The target was a PTS sugar transporter from Roseburia.

Target sequence: MKQIEVLIDAPEKAKKLCHILSGHKGAFDLAKGRYIVDGKSIIGVCTMDLSNPLTLTIHEEDDTVLEEIREFVVKAR

Starting antibody Fv, with heavy (HC) and light (LC) chains each numbered sequentially: VH: QITLKESGPTLVKPTQTLTLTCTVSGFSLRYYNVNWIRQPPGKALEWLGVIYAPGVKYYNAAFMSRLTITKDNSKNQVVLTMNNMDPVDTATYYCARDDVVSEEDGLDYWGQGTLVTVSS VL: DIQMTQSPSSLSASVGDRVTITCKASQDISDDLAWYQQKPGKAPKLLIYDASNRYTGVPDRFSGSGYGTDFTFTISSLQPEDIATYFCQQDYSNTYTFGQGTKLEIK

Structure prediction before any mutation:
């Protein structure tokens, strides 16, 4: 399980992130405080305040997902 | 070949605004972060701020009121603007690359630095 | 702000000596600490990341250790080309902090 910070502050960024995550088997959560949505759900993601960084939780290790989402990453832990 | 190069004026008068440009090559600002660091002559390194790949910015609190970092990904340029310069701001200014996604964390590539002197 | 305190401020050693520099953080920073070497008139070079990992191409005489607040940088057998100032830096927070540096000289 890995947590990183991402910024998806435009509709096209949110759509691209969801598309990338949907291409991977593992579970992904996007969170701000106690508000959590499925990272593969564009409808869920669009309910969030996208103007600020969100926490992406990657539940299964997948080295390729980090490379594909590099353009959105602020901090990796 | 990965390079960063700082450019801008080398002499600035007190109260003037400093603008420095970091021009990068061999990597994309869409995917990598760029930091600004300065070093007064004979003194320690002082981190000024960062602009992240997606455009998020963080500043050293001591400089936050007079410091702005912007970038243009298509021009491979990161710009530092620092208002109200004072002689104590005389330093060598560096830009440096950060990659928070790879295993090898840290500021792995630095520009050569540019000395900015603030005096009458 | 996370403060980083290095010691000593300067030291002098002979070729072949084991050299140790310490860095102390004002709060727990996990292993999120890097070490840099800076030769006069040059930009710093990354030597160690995540407290203990050597960056690509760094000789194995350079090593680091520590976790939490107390960190150590070691040169196992000092070489003439190791004359430099050494800096620690935390990257635990989004706002980085450098130590004040340690100037290393050869006797």
């Amino acid at each position: 399980m890995k947590q990183i910070e991402v910024l998806i502050d435009a509709p096209e960024k949110a759509k691209k992130l969801c598309h990338i995550l949907s291409g991977h088997k593992g579970a992904f959560d996007l969170a701000k405080g106690r508000y959590i949505v499925d990272g593969k759900s564009i409808i869920g993601v669009c309910t969030m305040d996208l103007s600020n960084p969100l926490t992406l939780t990657i539940h299964e290790e997948d080295d390729t997902v980090l490379e594909e989402i590099r353009e959105f990453v602020v901090k990796a832990r | 070949q990965i390079t960063l190069k700082e450019s801008g004026p080398t002499l600035v008068k007190p109260t003037q605004t400093l603008t420095l440009t970091c021009t990068v090559s061999g990597f994309s600002l869409r995917y990598y972060n760029v930091n600004w660091i300065r070093q007064p002559p004979g003194k320690a390194l002082e981190w000024l701020g960062v602009i992240y790949a997606p455009g998020v910015k963080y500043y050293n609190a001591a400089f936050m009121s007079r410091l702005t970092i912007t970038k243009d990904n298509s021009k491979n340029q990161v710009v530092l603007t620092m208002n109200n310069m004072d002689p104590v701001d005389t330093a060598t200014y560096y830009c440096a690359r950060d990659d928070v996604v790879s295993e090898e964390d840290g500021l792995d590539y630095w520009g050569q630095g540019t000395l900015v002197t603030v005096s009458s | 702000d996370i403060q980083m305190t290095q010691s000593p401020s300067s030291l002098s050693a002979s070729v072949g000596d084991r050299v140790t520099i310490t860095c102390k953080a004002s709060q727990d920073i996990s292993d999120d600490l890097a070490w840099y070497q800076q030769k006069p008139g040059k930009a710093p070079k990354l030597l160690i990341y995540d407290a203990s990992n050597r960056y690509t191409g760094v000789p194995d005489r350079f090593s680091g250790s520590g976790y939490g607040t107390d960190f150590t940088f070691t040169i196992s057998s000092l070489q003439p080309e190791d004359i430099a100032t050494y800096f620690c830096q935390q990257d635990y927070s989004n706002t980085y902090t450098f130590g004040q540096g340690t100037k290393l000289e050869i006797k």

All structures and binding effects were computed predictions, not measurements.

## Variant 1: HC V101I

HC V101I, in CDR-H3, left predicted binding about the same, so the starting design remained the parent. Like valine, isoleucine rested against target Leu66, Arg70 and Val73. Its extra carbon found no new partner.

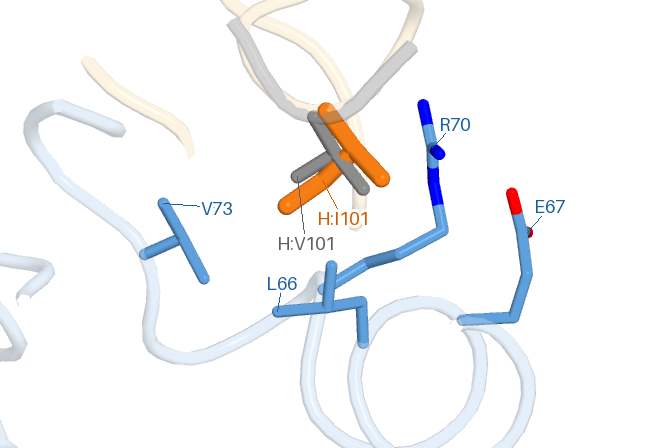
HC V101I near target Leu66, Glu67, Arg70 and Val73, with the old side chain gray, the new one orange and target residues blue. These views use one predicted model apiece and draw its polar contacts as dashes; the discussion ignores those that don't recur across predictions.

## Variant 2: HC A53Y

Predicted binding weakened with HC A53Y in CDR-H2. Alanine had only grazed target Arg70, Glu71 and Val73, and the tyrosine variant could not be placed reliably. The ring may have needed more room than was available. Alanine stayed.

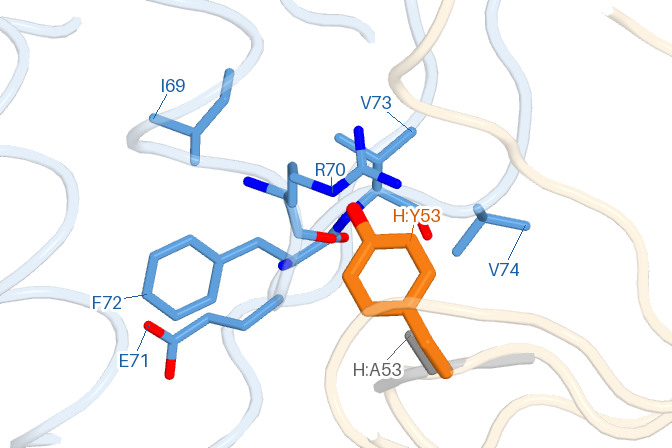
HC A53Y laid onto the parent's pose, beside target residues Ile69 through Val74.

## Variant 3: HC S102T

HC S102T, in CDR-H3, made little difference to predicted binding and was set aside. Serine brushed target Arg70, and threonine also reached Glu67, but these contacts were all glancing.

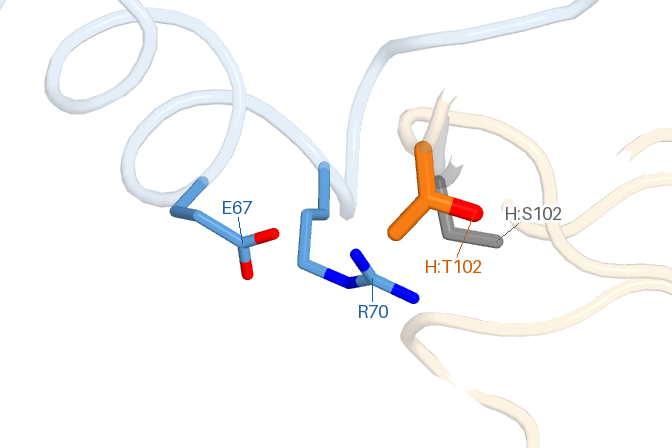
HC S102T near target Glu67 and Arg70.

## Variant 4: HC A53K, LC D91Q and LC Y92D

Combining HC A53K in CDR-H2 with LC D91Q and Y92D in CDR-L3 gave weaker predicted binding, and none was kept. In the parent, LC Asp91 made a backbone hydrogen bond to target Lys75, which LC Tyr92 touched lightly. The variant had no dependable pose. Lysine might have crowded HC position 53, but no single change could be blamed.

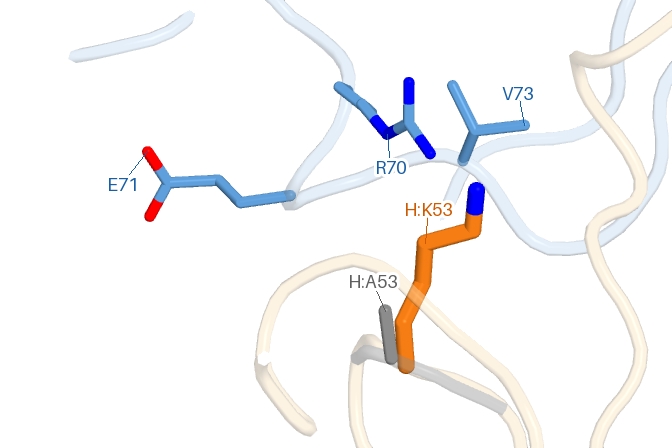
HC A53K near target Arg70, Glu71 and Val73.

## Variant 5: HC N33L

In CDR-H1, HC N33L weakened predicted binding and was dropped. Asparagine had made only faint contact with target Val74. A hydrophobic replacement might seem suited to that neighbour, but the variant's pose was uncertain, leaving the loss unexplained.

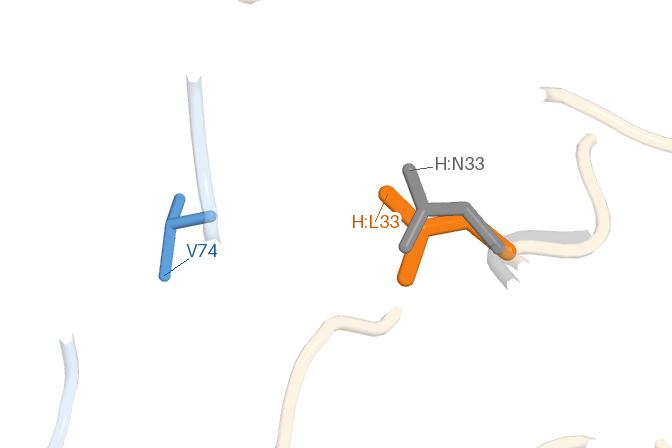
HC N33L laid onto the parent's pose, beside target Val74.

## Variant 6: HC V56L

Predicted binding grew stronger with HC V56L in CDR-H2, and this variant became the parent. Valine had lain against target Leu7 and Val74. Leucine kept only Val74, but HC Pro54 now met that residue too. The longer side chain may have helped the loop settle around this hydrophobic spot.

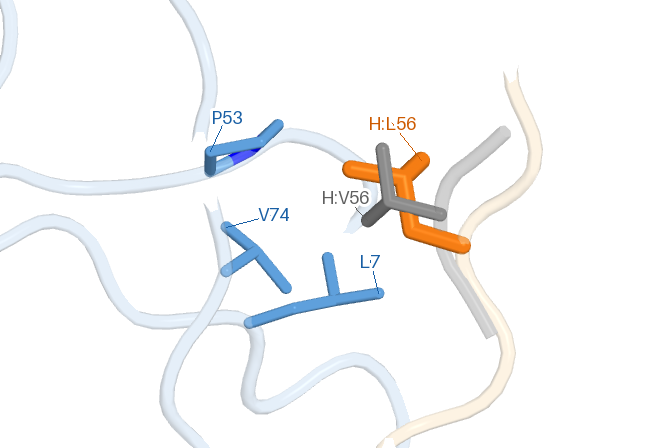
HC V56L near target Leu7, Pro53 and Val74.

## Variant 7: HC L56W

At the same position, HC L56W made predicted binding much weaker. Leucine had nestled against target Val74, whereas tryptophan yielded no trustworthy pose. The site probably had room for a little more than valine, but not for a rigid double ring. Leucine stayed.

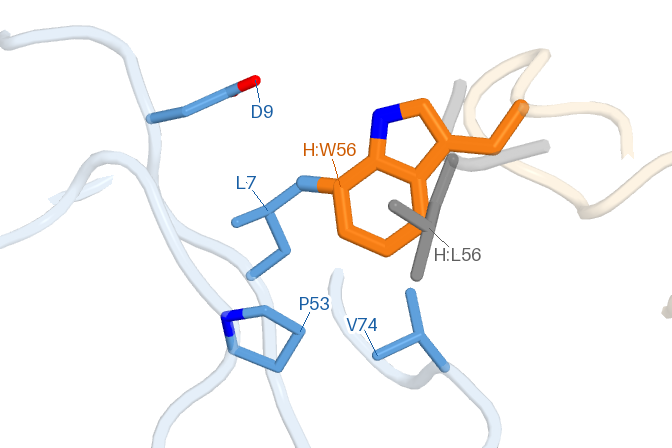
HC L56W near target Leu7, Asp9, Pro53 and Val74.

## Variant 8: HC L56W, HC V101Q and LC N94W

Together, HC L56W, HC V101Q and the CDR-L3 change LC N94W gave far weaker predicted binding and were discarded. In the parent, HC Leu56 and Val101 supplied hydrophobic packing, while LC Asn94 touched target Lys75 and hydrogen-bonded to the backbone of target Arg77. No reliable pose emerged. Since HC L56W had been very costly alone, the effects of the other changes remained unknown.

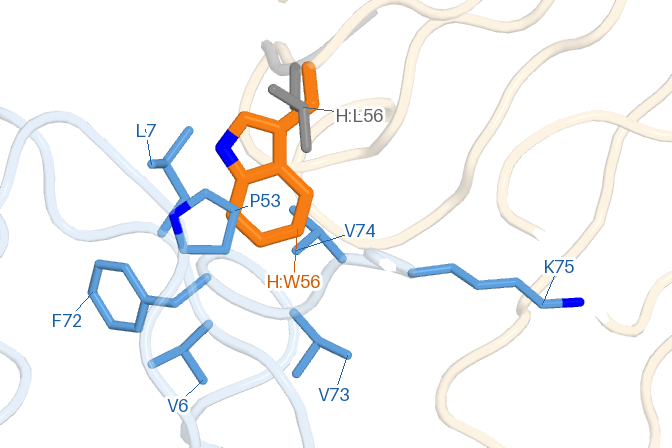
HC L56W laid onto the parent's pose, near target Leu7, Pro53 and Phe72 through Lys75.

## Variant 9: HC P54E

Predicted binding weakened sharply with HC P54E in CDR-H2, so proline was retained. It had fitted against target Leu7 and Glu71 through Val74, with a backbone hydrogen bond to target Lys13. The variant's placement was uncertain. Glutamate plausibly loosened the loop while bringing charge to a largely hydrophobic patch.

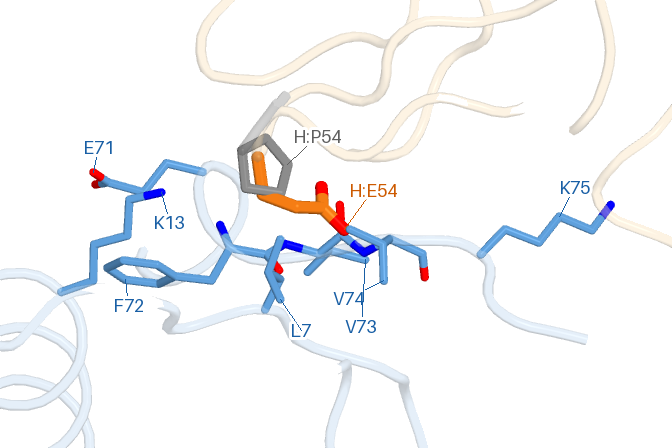
HC P54E laid onto the parent's pose, near target Leu7, Lys13 and Glu71 through Lys75.

## Variant 10: HC V100L

HC V100L, in CDR-H3, made predicted binding much stronger and joined HC V56L in the parent. Valine had contacted target Val73 and Lys75, and leucine added Val74. Its longer reach probably covered this stretch better.

Elsewhere, HC Tyr32 gained packing with target Arg70, and LC Asn94 gained a hydrogen bond to the target Lys75 backbone. Packing was lost between HC Arg30 and target Glu71, and between HC Pro54 and target Val73.

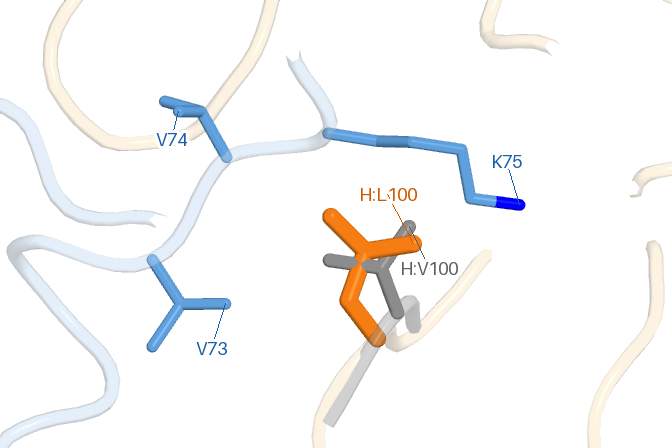
HC V100L near target Val73, Val74 and Lys75.

## Variant 11: HC Y52Q

With HC Y52Q in CDR-H2, predicted binding was weaker, and the parent stood. Glutamine preserved tyrosine's packing against target Val74 and Lys75 and its hydrogen bond to the Lys75 backbone. The cost may have arisen elsewhere. Although HC Tyr58 and LC Asn94 picked up target Ala76, HC Tyr32 and Ala53 lost their packing with target Arg70 and Glu71, respectively, and LC Asn94 lost its hydrogen bond to target Lys75.

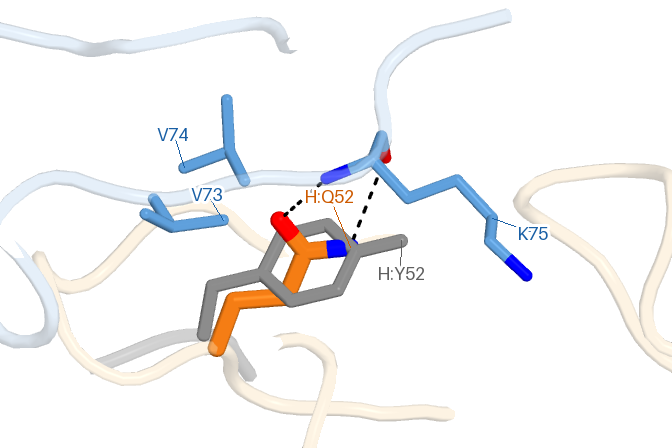
HC Y52Q near target Val73, Val74 and Lys75.

## Variant 12: HC D105S

Predicted binding held steady with HC D105S in CDR-H3, which was not adopted. Neither aspartate nor serine touched the target consistently, suggesting that this charge mattered little.

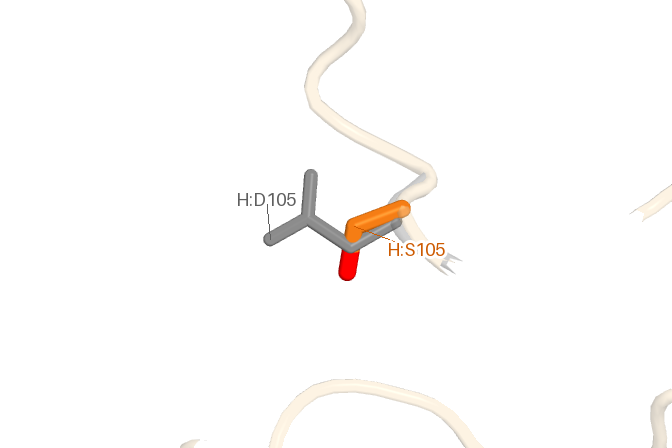
HC D105S, with no target residue close enough to draw.

## Variant 13: HC E104I

Next door, HC E104I left predicted binding essentially unchanged, and the parent remained. Neither side chain made lasting contact with the target. HC Arg30 regained its packing against target Glu71, without evident benefit.

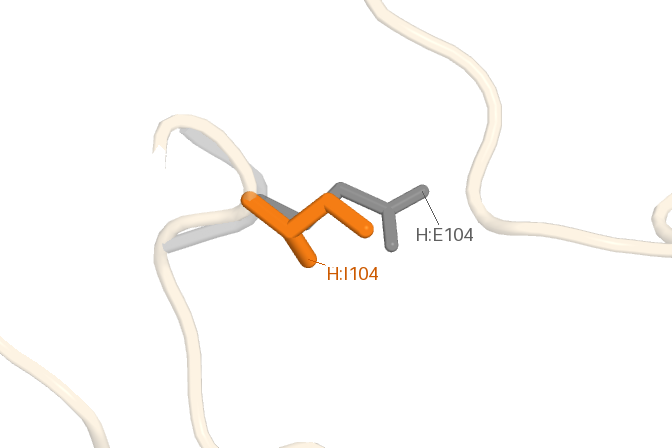
HC E104I, with no target residue near enough to show.

## Variant 14: HC N33A, Y52H and D98E

HC N33A, Y52H and D98E, one in each HC CDR, together strengthened predicted binding and were carried forward. Histidine kept tyrosine's contacts with target Val74 and Lys75, including the hydrogen bond. HC position 33 lost a faint touch on target Val73, and HC position 98 had no stable contact before or after.

HC Tyr58 gained packing with target Ala76, while LC Asn94 shifted its packing and hydrogen bond from target Lys75 to Ala76. Similar gains had accompanied HC Y52Q, so they did not by themselves explain the result, and no single change could take the credit.

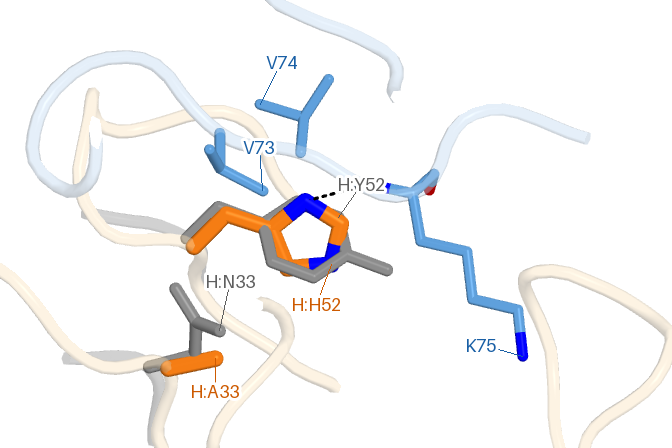
HC Y52H and N33A near target Val73, Val74 and Lys75.

## Variant 15: HC Y32R

HC Y32R, in CDR-H1, led to weaker predicted binding and was not kept. Arginine lay against target Arg70 as tyrosine had, but it brought positive charges together, and repulsion was the likely cost.

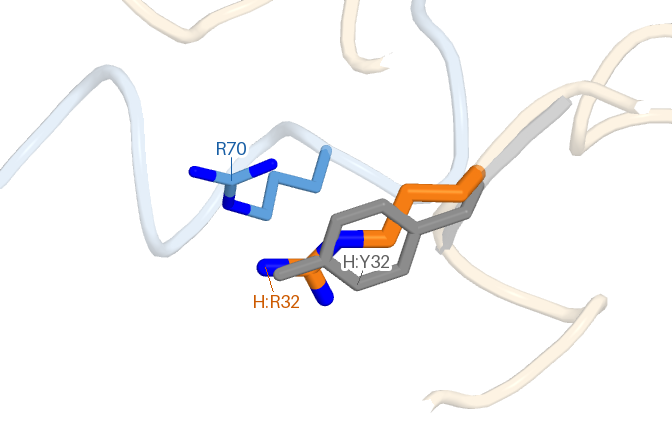
HC Y32R beside target Arg70.

## What the predictions favored

The best design was variant 14, carrying HC N33A, Y52H, V56L, D98E and V100L. Its interface was modelled with confidence, and its predicted binding was far stronger than the starting design's.

Final sequence: VH: QITLKESGPTLVKPTQTLTLTCTVSGFSLRYYAVNWIRQPPGKALEWLGVIHAPGLKYYNAAFMSRLTITKDNSKNQVVLTMNNMDPVDTATYYCAREDLVSEEDGLDYWGQGTLVTVSS VL: DIQMTQSPSSLSASVGDRVTITCKASQDISDDLAWYQQKPGKAPKLLIYDASNRYTGVPDRFSGSGYGTDFTFTISSLQPEDIATYFCQQDYSNTYTFGQGTKLEIK

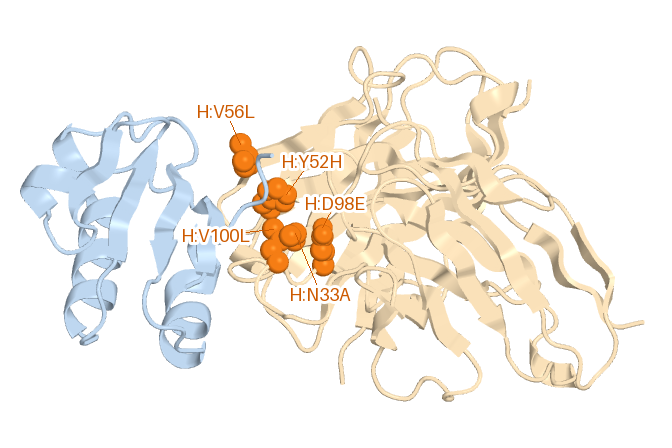
The whole final complex, with the target pale blue, the binder pale orange and side chains that differ from the start as orange spheres.

The predictions favored medium-sized hydrophobic side chains around target Val73 and Val74: leucine at HC 56 and 100, proline at HC 54, and valine or isoleucine at HC 101. At HC 52, a ring able to hydrogen-bond to the target Lys75 backbone appeared preferable to glutamine.

Around this core, HC Asp99 formed a salt bridge with target Arg70, as did HC Arg30 with target Glu71, while HC Tyr31 and Tyr32 supplied uncharged packing. LC Asp91, Asn94 and Tyr96, with HC Tyr58, held target Lys75 through Arg77 by hydrogen bonds and packing.

Changes at HC 102, 104 and 105 offered little. The predictions argued against bulky residues at HC 53, tryptophan at HC 56, leucine at HC 33, glutamate at HC 54, and a positive charge at HC 32 beside target Arg70.